Biochemist: The target is a cyanobacterial protein annotated as a cAMP-binding catabolite gene activator and regulatory subunit of cAMP-dependent protein kinase, possibly just one domain of it.

Target sequence: MLLAQEYRKWHFFDSRSNLPHRINSVWKIDSGLVKGYTLLEDGSIVTLGVWSSGEIVSRIFTNIKPYELECLTEVKASLVPWKKSEENIDLLLTYIQSVHELGIIRDYKTTDMMIIKLFDWLGKKIGKKVPNGKLIDVRLTHQDIADILGITRVTVTRNLNQLERQGRIKQNSLHRFILNEEEIWHYEI

Starting nanobody: QVQLVESGGGLVRTGGSLRLSCAASGSSLGWGLWKWYRQAPGLQREWIATIISGDRAYYASSVEGRFTGSRENEETVYLYLNNLEPEDTAVYYCEVNDREDGEDYWGQGTQVTVSS

Folding the sequences together gives this model.
């Protein structure tokens, strides 16, 4: 019997490529950020989730069509056979948790708060602590943020500019956002 | 900055076929989604196809089964229009979001006219 070499090695995906679909296995993310999305009948994008290291993603978790898994960074991942028992159930729960968390983020009533909560959430997934804040270690365009939040790019741009003027966020020389967490209590009334 | 140019439009009889192309020039075009739209006189612009990868695409119900989209390379996409009907008469546009700068780019359009 030939060994399933695909299951015992690392797979590497370029930023902005799509993960291949598999029918009997799932992708376990070791590093990087993956976005799942569908298209509505008018061609508009709906983001269904965002996942990072320690989480699993797969086409097999949904009957929604189309369903695509896009790498927002370089991604290192491994294939895991889906027939595993209790461990696979625990991993599936982490997949579901991230779907619900995105839903909550989109329900904030103002766009500036949606962006702040998105950056806080992504900072937990792929962030690094830096002086006076958290670096979101992914280059996100204004369109990426718009697609994830389900709002227009123009609205994202206006609110990002406002948040930068207020000192709530900034960008570093590599075009990554830094969320300023130090003064959150001083901005609330 | 990206410029998109559509070509391949023209006059064709009912039941005929055309191949439209959209070619990009300018800065790097990475991994954005290529889309095709059309606009008939007096109507709103209609989404007709989104190309995910070289051979994977999704279509509006009005054209599914008759139109096929494909990506030739990083700079060129096609739309094959088959079994054309007079109702397919429109200006056809391509659009891409460049993931490197996050901007939407549109072509000038190419006219398709289907005669009875």

How does the nanobody sit?

Structural biologist: Every structure and binding outcome here comes from prediction, not measurement. Numbering runs sequentially along each chain, not by an antibody scheme. The binder's CDR2 lies against target L39, P66 and E68, and its framework W47 against target E41, D42 and G43. CDR1 touches target Y37, while CDR3 forms salt bridges with target E70, R139 and R153.

Biochemist: The first step changes the binder with Y58R and D104T. What do the old residues touch?

Structural biologist: Y58, in CDR2, rests on target L39 and P66 and hydrogen-bonds to E68; D104, in CDR3, grazes target Q143. The pair is a large predicted loss, with no reliable pose. Losing the aromatic ring may matter, but the changes cannot be separated.

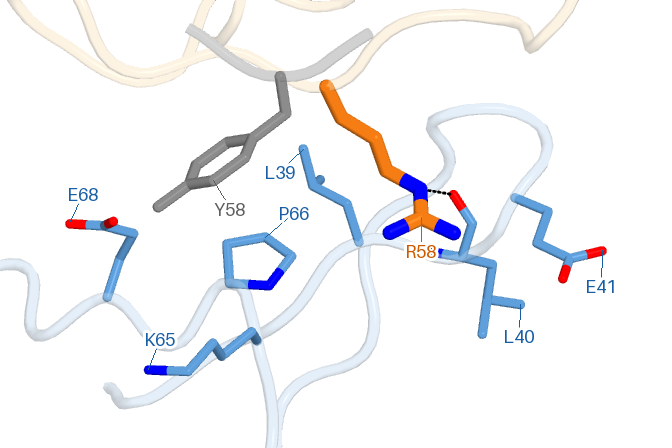
Y58R near target L39, P66 and E68, with the old side chain gray, the new one orange and target residues blue. In every panel, a dashed line is a polar contact in that particular model; the discussion ignores those that don't recur across predictions.

Biochemist: What about L33I with Y58H?

Structural biologist: L33, in CDR1, leans on target Y37, and Y58 has the same contacts. This variant underperforms the start in silico, and its placement is uncertain. Histidine may cover target L39 and P66 less well, though isoleucine could also contribute.

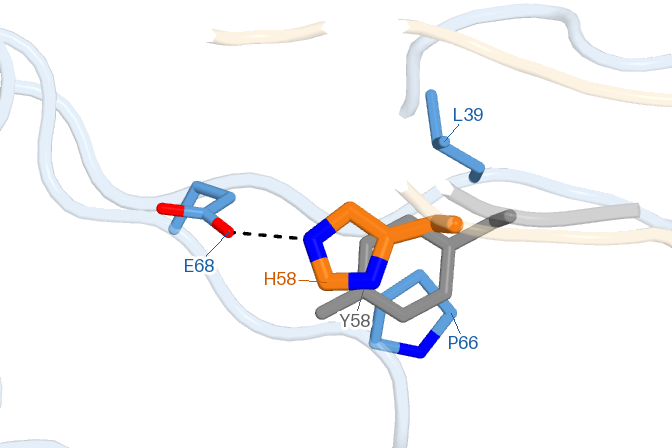
Y58H beside target L39, P66 and E68.

Biochemist: And S53P?

Structural biologist: S53, in CDR2, has no consistent target contact. Proline is expected to enhance affinity, and this design becomes the incumbent, our best so far. P53 brushes target R16, S17 and N18. Binder I52 now reaches target N18, while binder R56 meets H21 and hydrogen-bonds to the L19 backbone. Proline restricts the backbone, so it may hold CDR2 in a shape suited to this target loop.

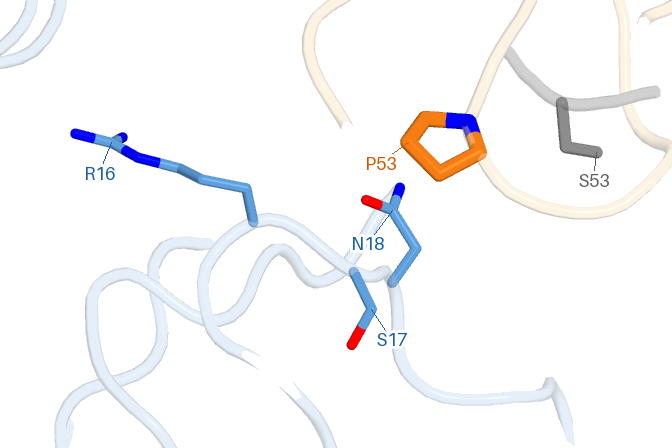
S53P beside target R16, S17 and N18.

Biochemist: With P53 in place, what does R56W do?

Structural biologist: Besides those contacts with target L19 and H21, R56 forms a salt bridge with E68. Tryptophan is predicted to bind far more weakly, and no dependable pose emerges. A bulky neutral ring cannot replace the charge pair, which is a likely cause.

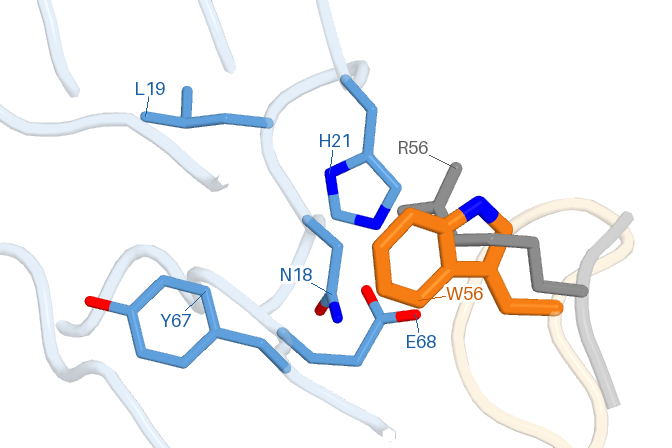
R56W laid onto the earlier design's pose, near target L19, H21 and E68.

Biochemist: Next, R99K and D101K in CDR3?

Structural biologist: R99 lies against target R16, and D101 skims target T141. Together the lysines are expected to reduce affinity sharply, leaving the pose unresolved. Lysine keeps the charge at 99 but lacks arginine's flat guanidinium group, which can stack against another arginine. Either change could be responsible.

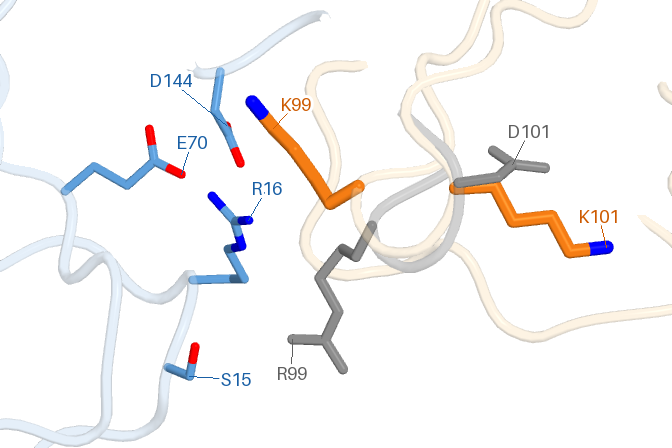
R99K and D101K, with target S15, R16, E70 and D144.

Biochemist: How about R99E with D104Q?

Structural biologist: R99 rests on target R16, while D104 has no stable partner in this incumbent. The result is a large predicted loss. E99 still lies on R16, and Q104 finds no lasting contact, so the contacts do not explain it.

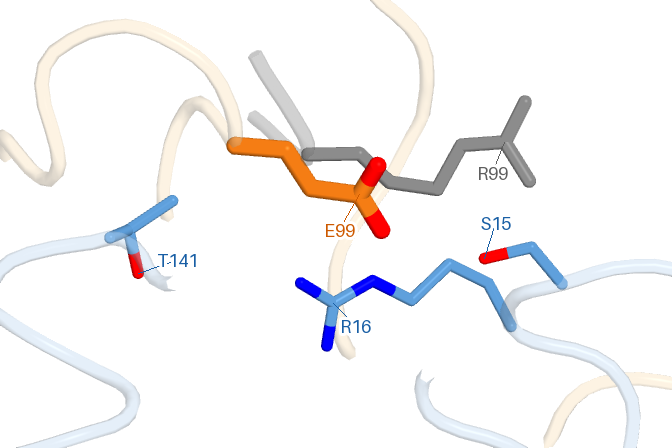
R99E with target S15, R16 and T141.

Biochemist: And E100Q with D101R?

Structural biologist: E100, in CDR3, binds target R139 through a salt bridge and a backbone hydrogen bond; D101 just reaches target T141. The pair outperforms the incumbent in silico and replaces it. Q100 only grazes R139, R101 has no regular contact, and binder L33 eases off target I45. However, binder W31 gains target S17, and binder R99 packs on target E70 and hydrogen-bonds to the R16 backbone. Removing the acids may let CDR3 settle differently, though neither change can claim the credit alone.

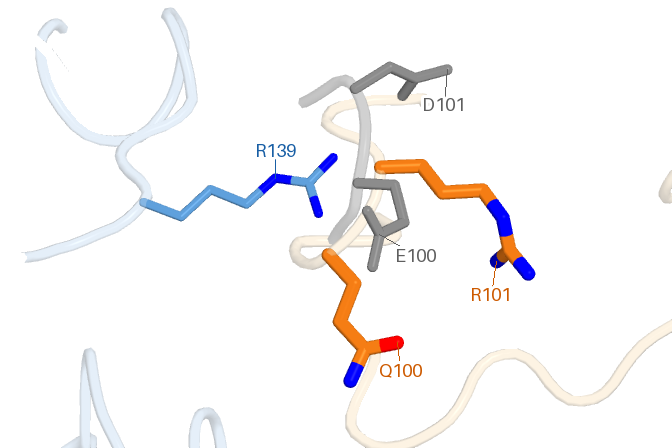
E100Q and D101R, with target R139.

Biochemist: On that background, what about R99E alone?

Structural biologist: R99 now packs and hydrogen-bonds with target R16 and forms a salt bridge with E70. Reversing its charge is expected to reduce affinity greatly, and no convincing pose remains. Glutamate would probably repel E70 where arginine attracts it.

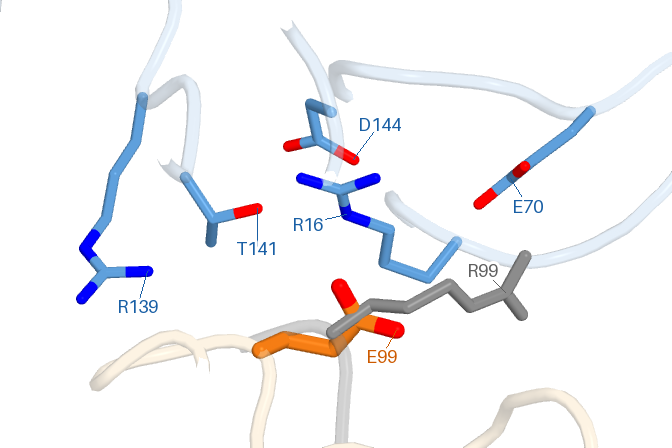
R99E among target R16, E70, R139, T141 and D144.

Biochemist: What happens with R56V and R99K?

Structural biologist: R56 engages target L19, H21 and E68, and R99 holds R16 and E70. The variant underperforms badly in silico and cannot be placed reliably. Valine cannot pair with E68, and lysine offers fewer hydrogen-bond donors than arginine; both may contribute.

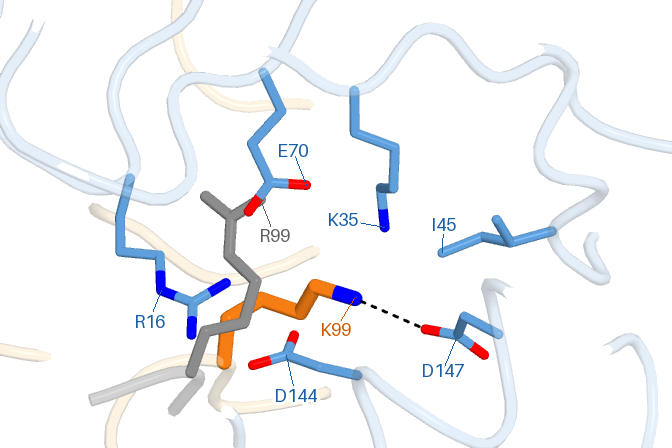
R99K near target R16, K35, I45 and E70.

Biochemist: And T50I with R99L?

Structural biologist: T50, in CDR2, sits on target L39, while R99 spans R16 and E70. This design is predicted to bind much more weakly, without a trustworthy pose. Leucine cannot make arginine's polar contacts, which may be enough to explain it; the effect of T50I itself is unknown.

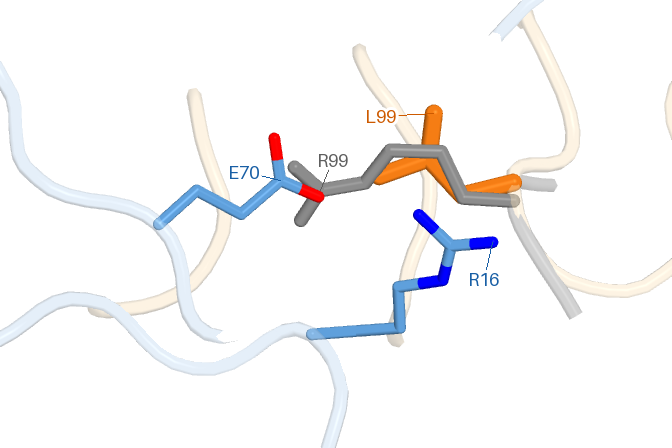
R99L beside target R16 and E70.

Biochemist: What does Q100N do?

Structural biologist: Q100 lightly touches target R139. Shortening it gives a predicted loss. N100 makes only glancing contacts with target R16, R139 and T141. Glutamine's extra reach may help, but such faint contacts give no clear explanation.

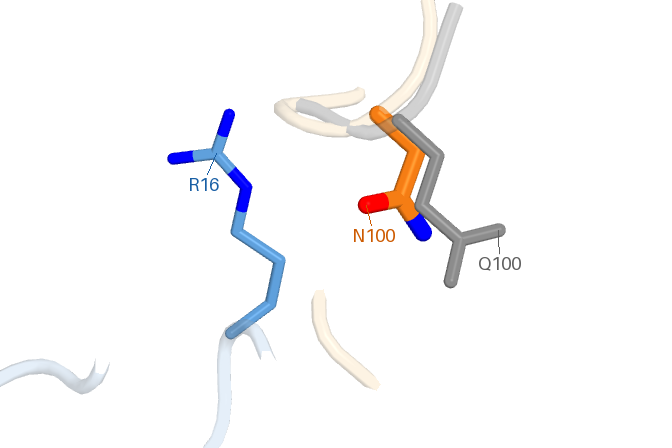
Q100N beside target R16.

Biochemist: And I52V?

Structural biologist: I52, in CDR2, packs against target E68. Valine brings a predicted gain and joins the incumbent. It keeps the E68 contact, while neighboring P53 now packs against target S17 and N18. Trimming one carbon may let CDR2 sit closer.

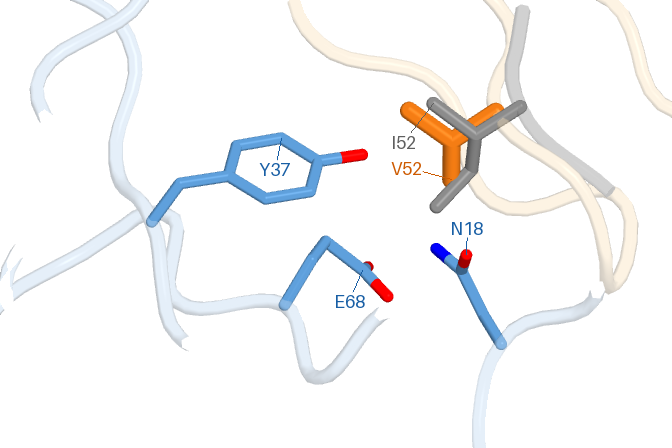
I52V with target N18, Y37 and E68.

Biochemist: With V52 carried forward, how does P53L fare?

Structural biologist: P53 nestles against target S17 and N18. Leucine is expected to reduce affinity substantially, and the pose becomes uncertain. It adds bulk and frees the backbone, and either could disturb the fit.

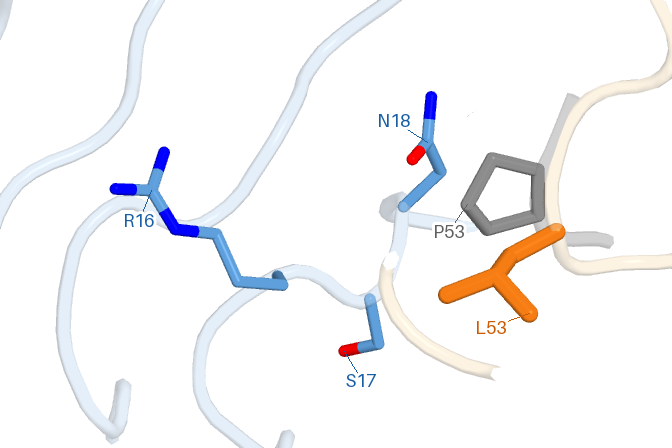
P53L beside target R16, S17 and N18.

Biochemist: What about W31I with Y58V?

Structural biologist: W31, in CDR1, covers target R16 and S17; Y58 covers L39, P66 and E68 and hydrogen-bonds to E68. The predicted loss is large, with no credible pose. Small branched side chains probably cannot replace these broad rings, though each one's share is unclear.

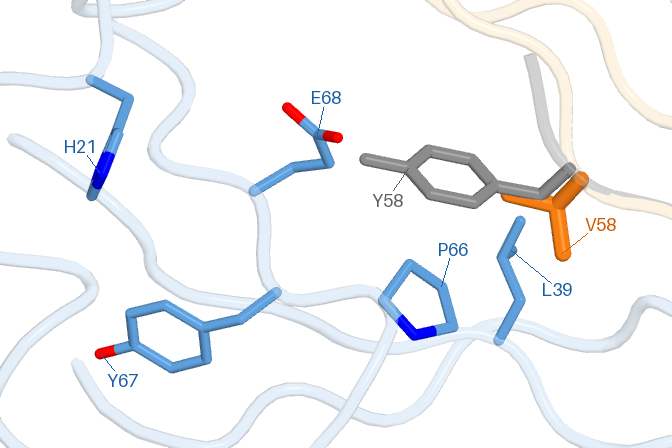
Y58V near target H21, L39, P66, Y67 and E68.

Biochemist: And P53Y?

Structural biologist: Again the proline starts against target S17 and N18. Tyrosine underperforms by a wide margin in silico. It keeps both contacts, and binder G102 gains a backbone hydrogen bond to target R153, but binder Q100 loses its packing on target R16. With serine, leucine and tyrosine all trailing proline, I infer that backbone shape matters more here than contact alone.

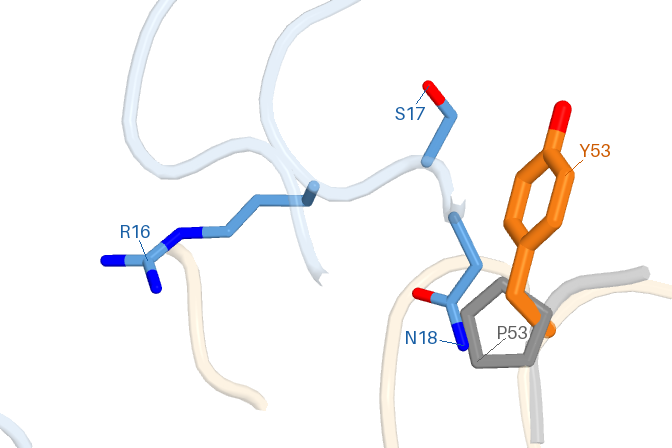
P53Y beside target R16, S17 and N18.

Biochemist: How do W31P and D104S behave together?

Structural biologist: W31 rests on target R16 and S17, and D104 now forms a salt bridge with target R153. The variant is predicted to bind more weakly. P31 keeps only R16, and S104 has no persistent partner. The binder's K35 gains a hydrogen bond to the target's G43 backbone, but binder P53 loses target S17 and binder Y58 loses L39. Binder R99 gives up its bond to the R16 backbone and sits near the like charges of target R16 and K35. Either change may have shifted the interface.

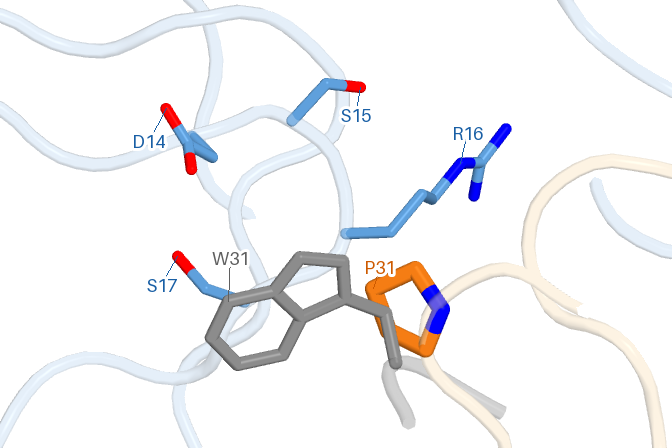
W31P beside target D14, S15, R16 and S17.

Biochemist: And L33I alone?

Structural biologist: L33 only skims target Y37 and I45. Isoleucine is expected to reduce affinity. Its own light contacts are the same, but binder Q100 slips off target R16. Binder R99 again loses its bond to the R16 backbone and lies near the positive charges of target R16 and K35. Branching nearer the backbone may nudge CDR3 out of position.

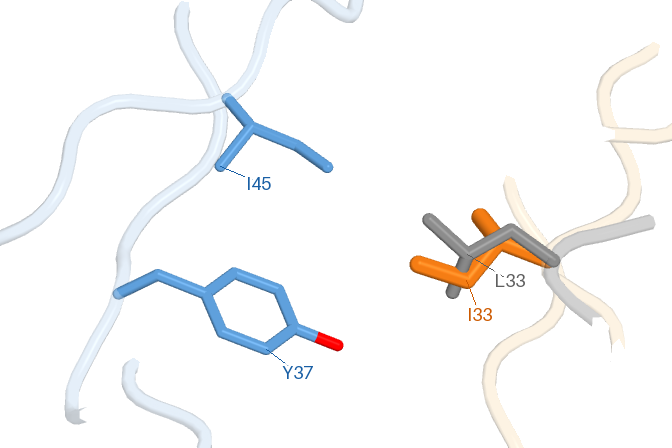
L33I beside target Y37 and I45.

Biochemist: Which design comes out best overall?

Structural biologist: The one carrying I52V, S53P, E100Q and D101R. It far outperforms the start in silico, and its interface is predicted with confidence.

Final sequence: QVQLVESGGGLVRTGGSLRLSCAASGSSLGWGLWKWYRQAPGLQREWIATIVPGDRAYYASSVEGRFTGSRENEETVYLYLNNLEPEDTAVYYCEVNDRQRGEDYWGQGTQVTVSS

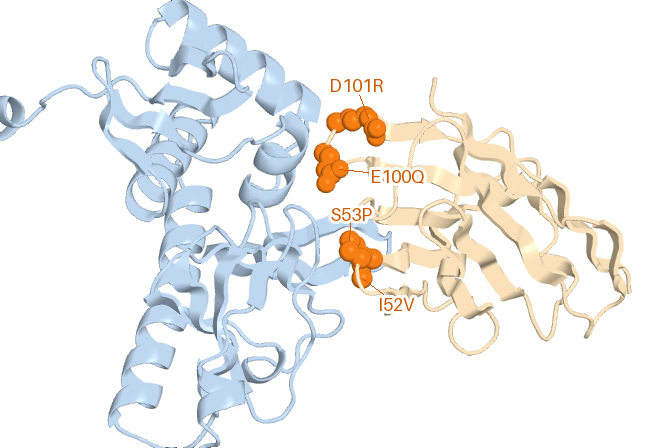
The whole final complex, with the target pale blue, the binder pale orange and side chains that differ from the start as orange spheres.

Biochemist: So what does this target want from a binder?

Structural biologist: The predictions favor arginine at binder positions 56 and 99, pairing with target E68 and E70, with R99 also holding the R16 backbone. They favor a compact valine at 52 and proline at 53, fitting CDR2 against target E68, S17 and N18. Glutamine at 100 with arginine at 101 is preferred to the original acids, as a pair.

The best model also keeps aromatic binder residues Y58 on target L39, P66 and E68, and W31 on R16 and S17, with binder D104 paired to target R153 and T50 on L39. These are changed only alongside other residues, so their individual importance is less certain. Binder W47, on target E41 to G43, is never varied.

The predictions argue against tryptophan at 56, an acid at 99, bulky replacements for P53, asparagine at 100 and isoleucine at 33, even though that last position hardly touches the target.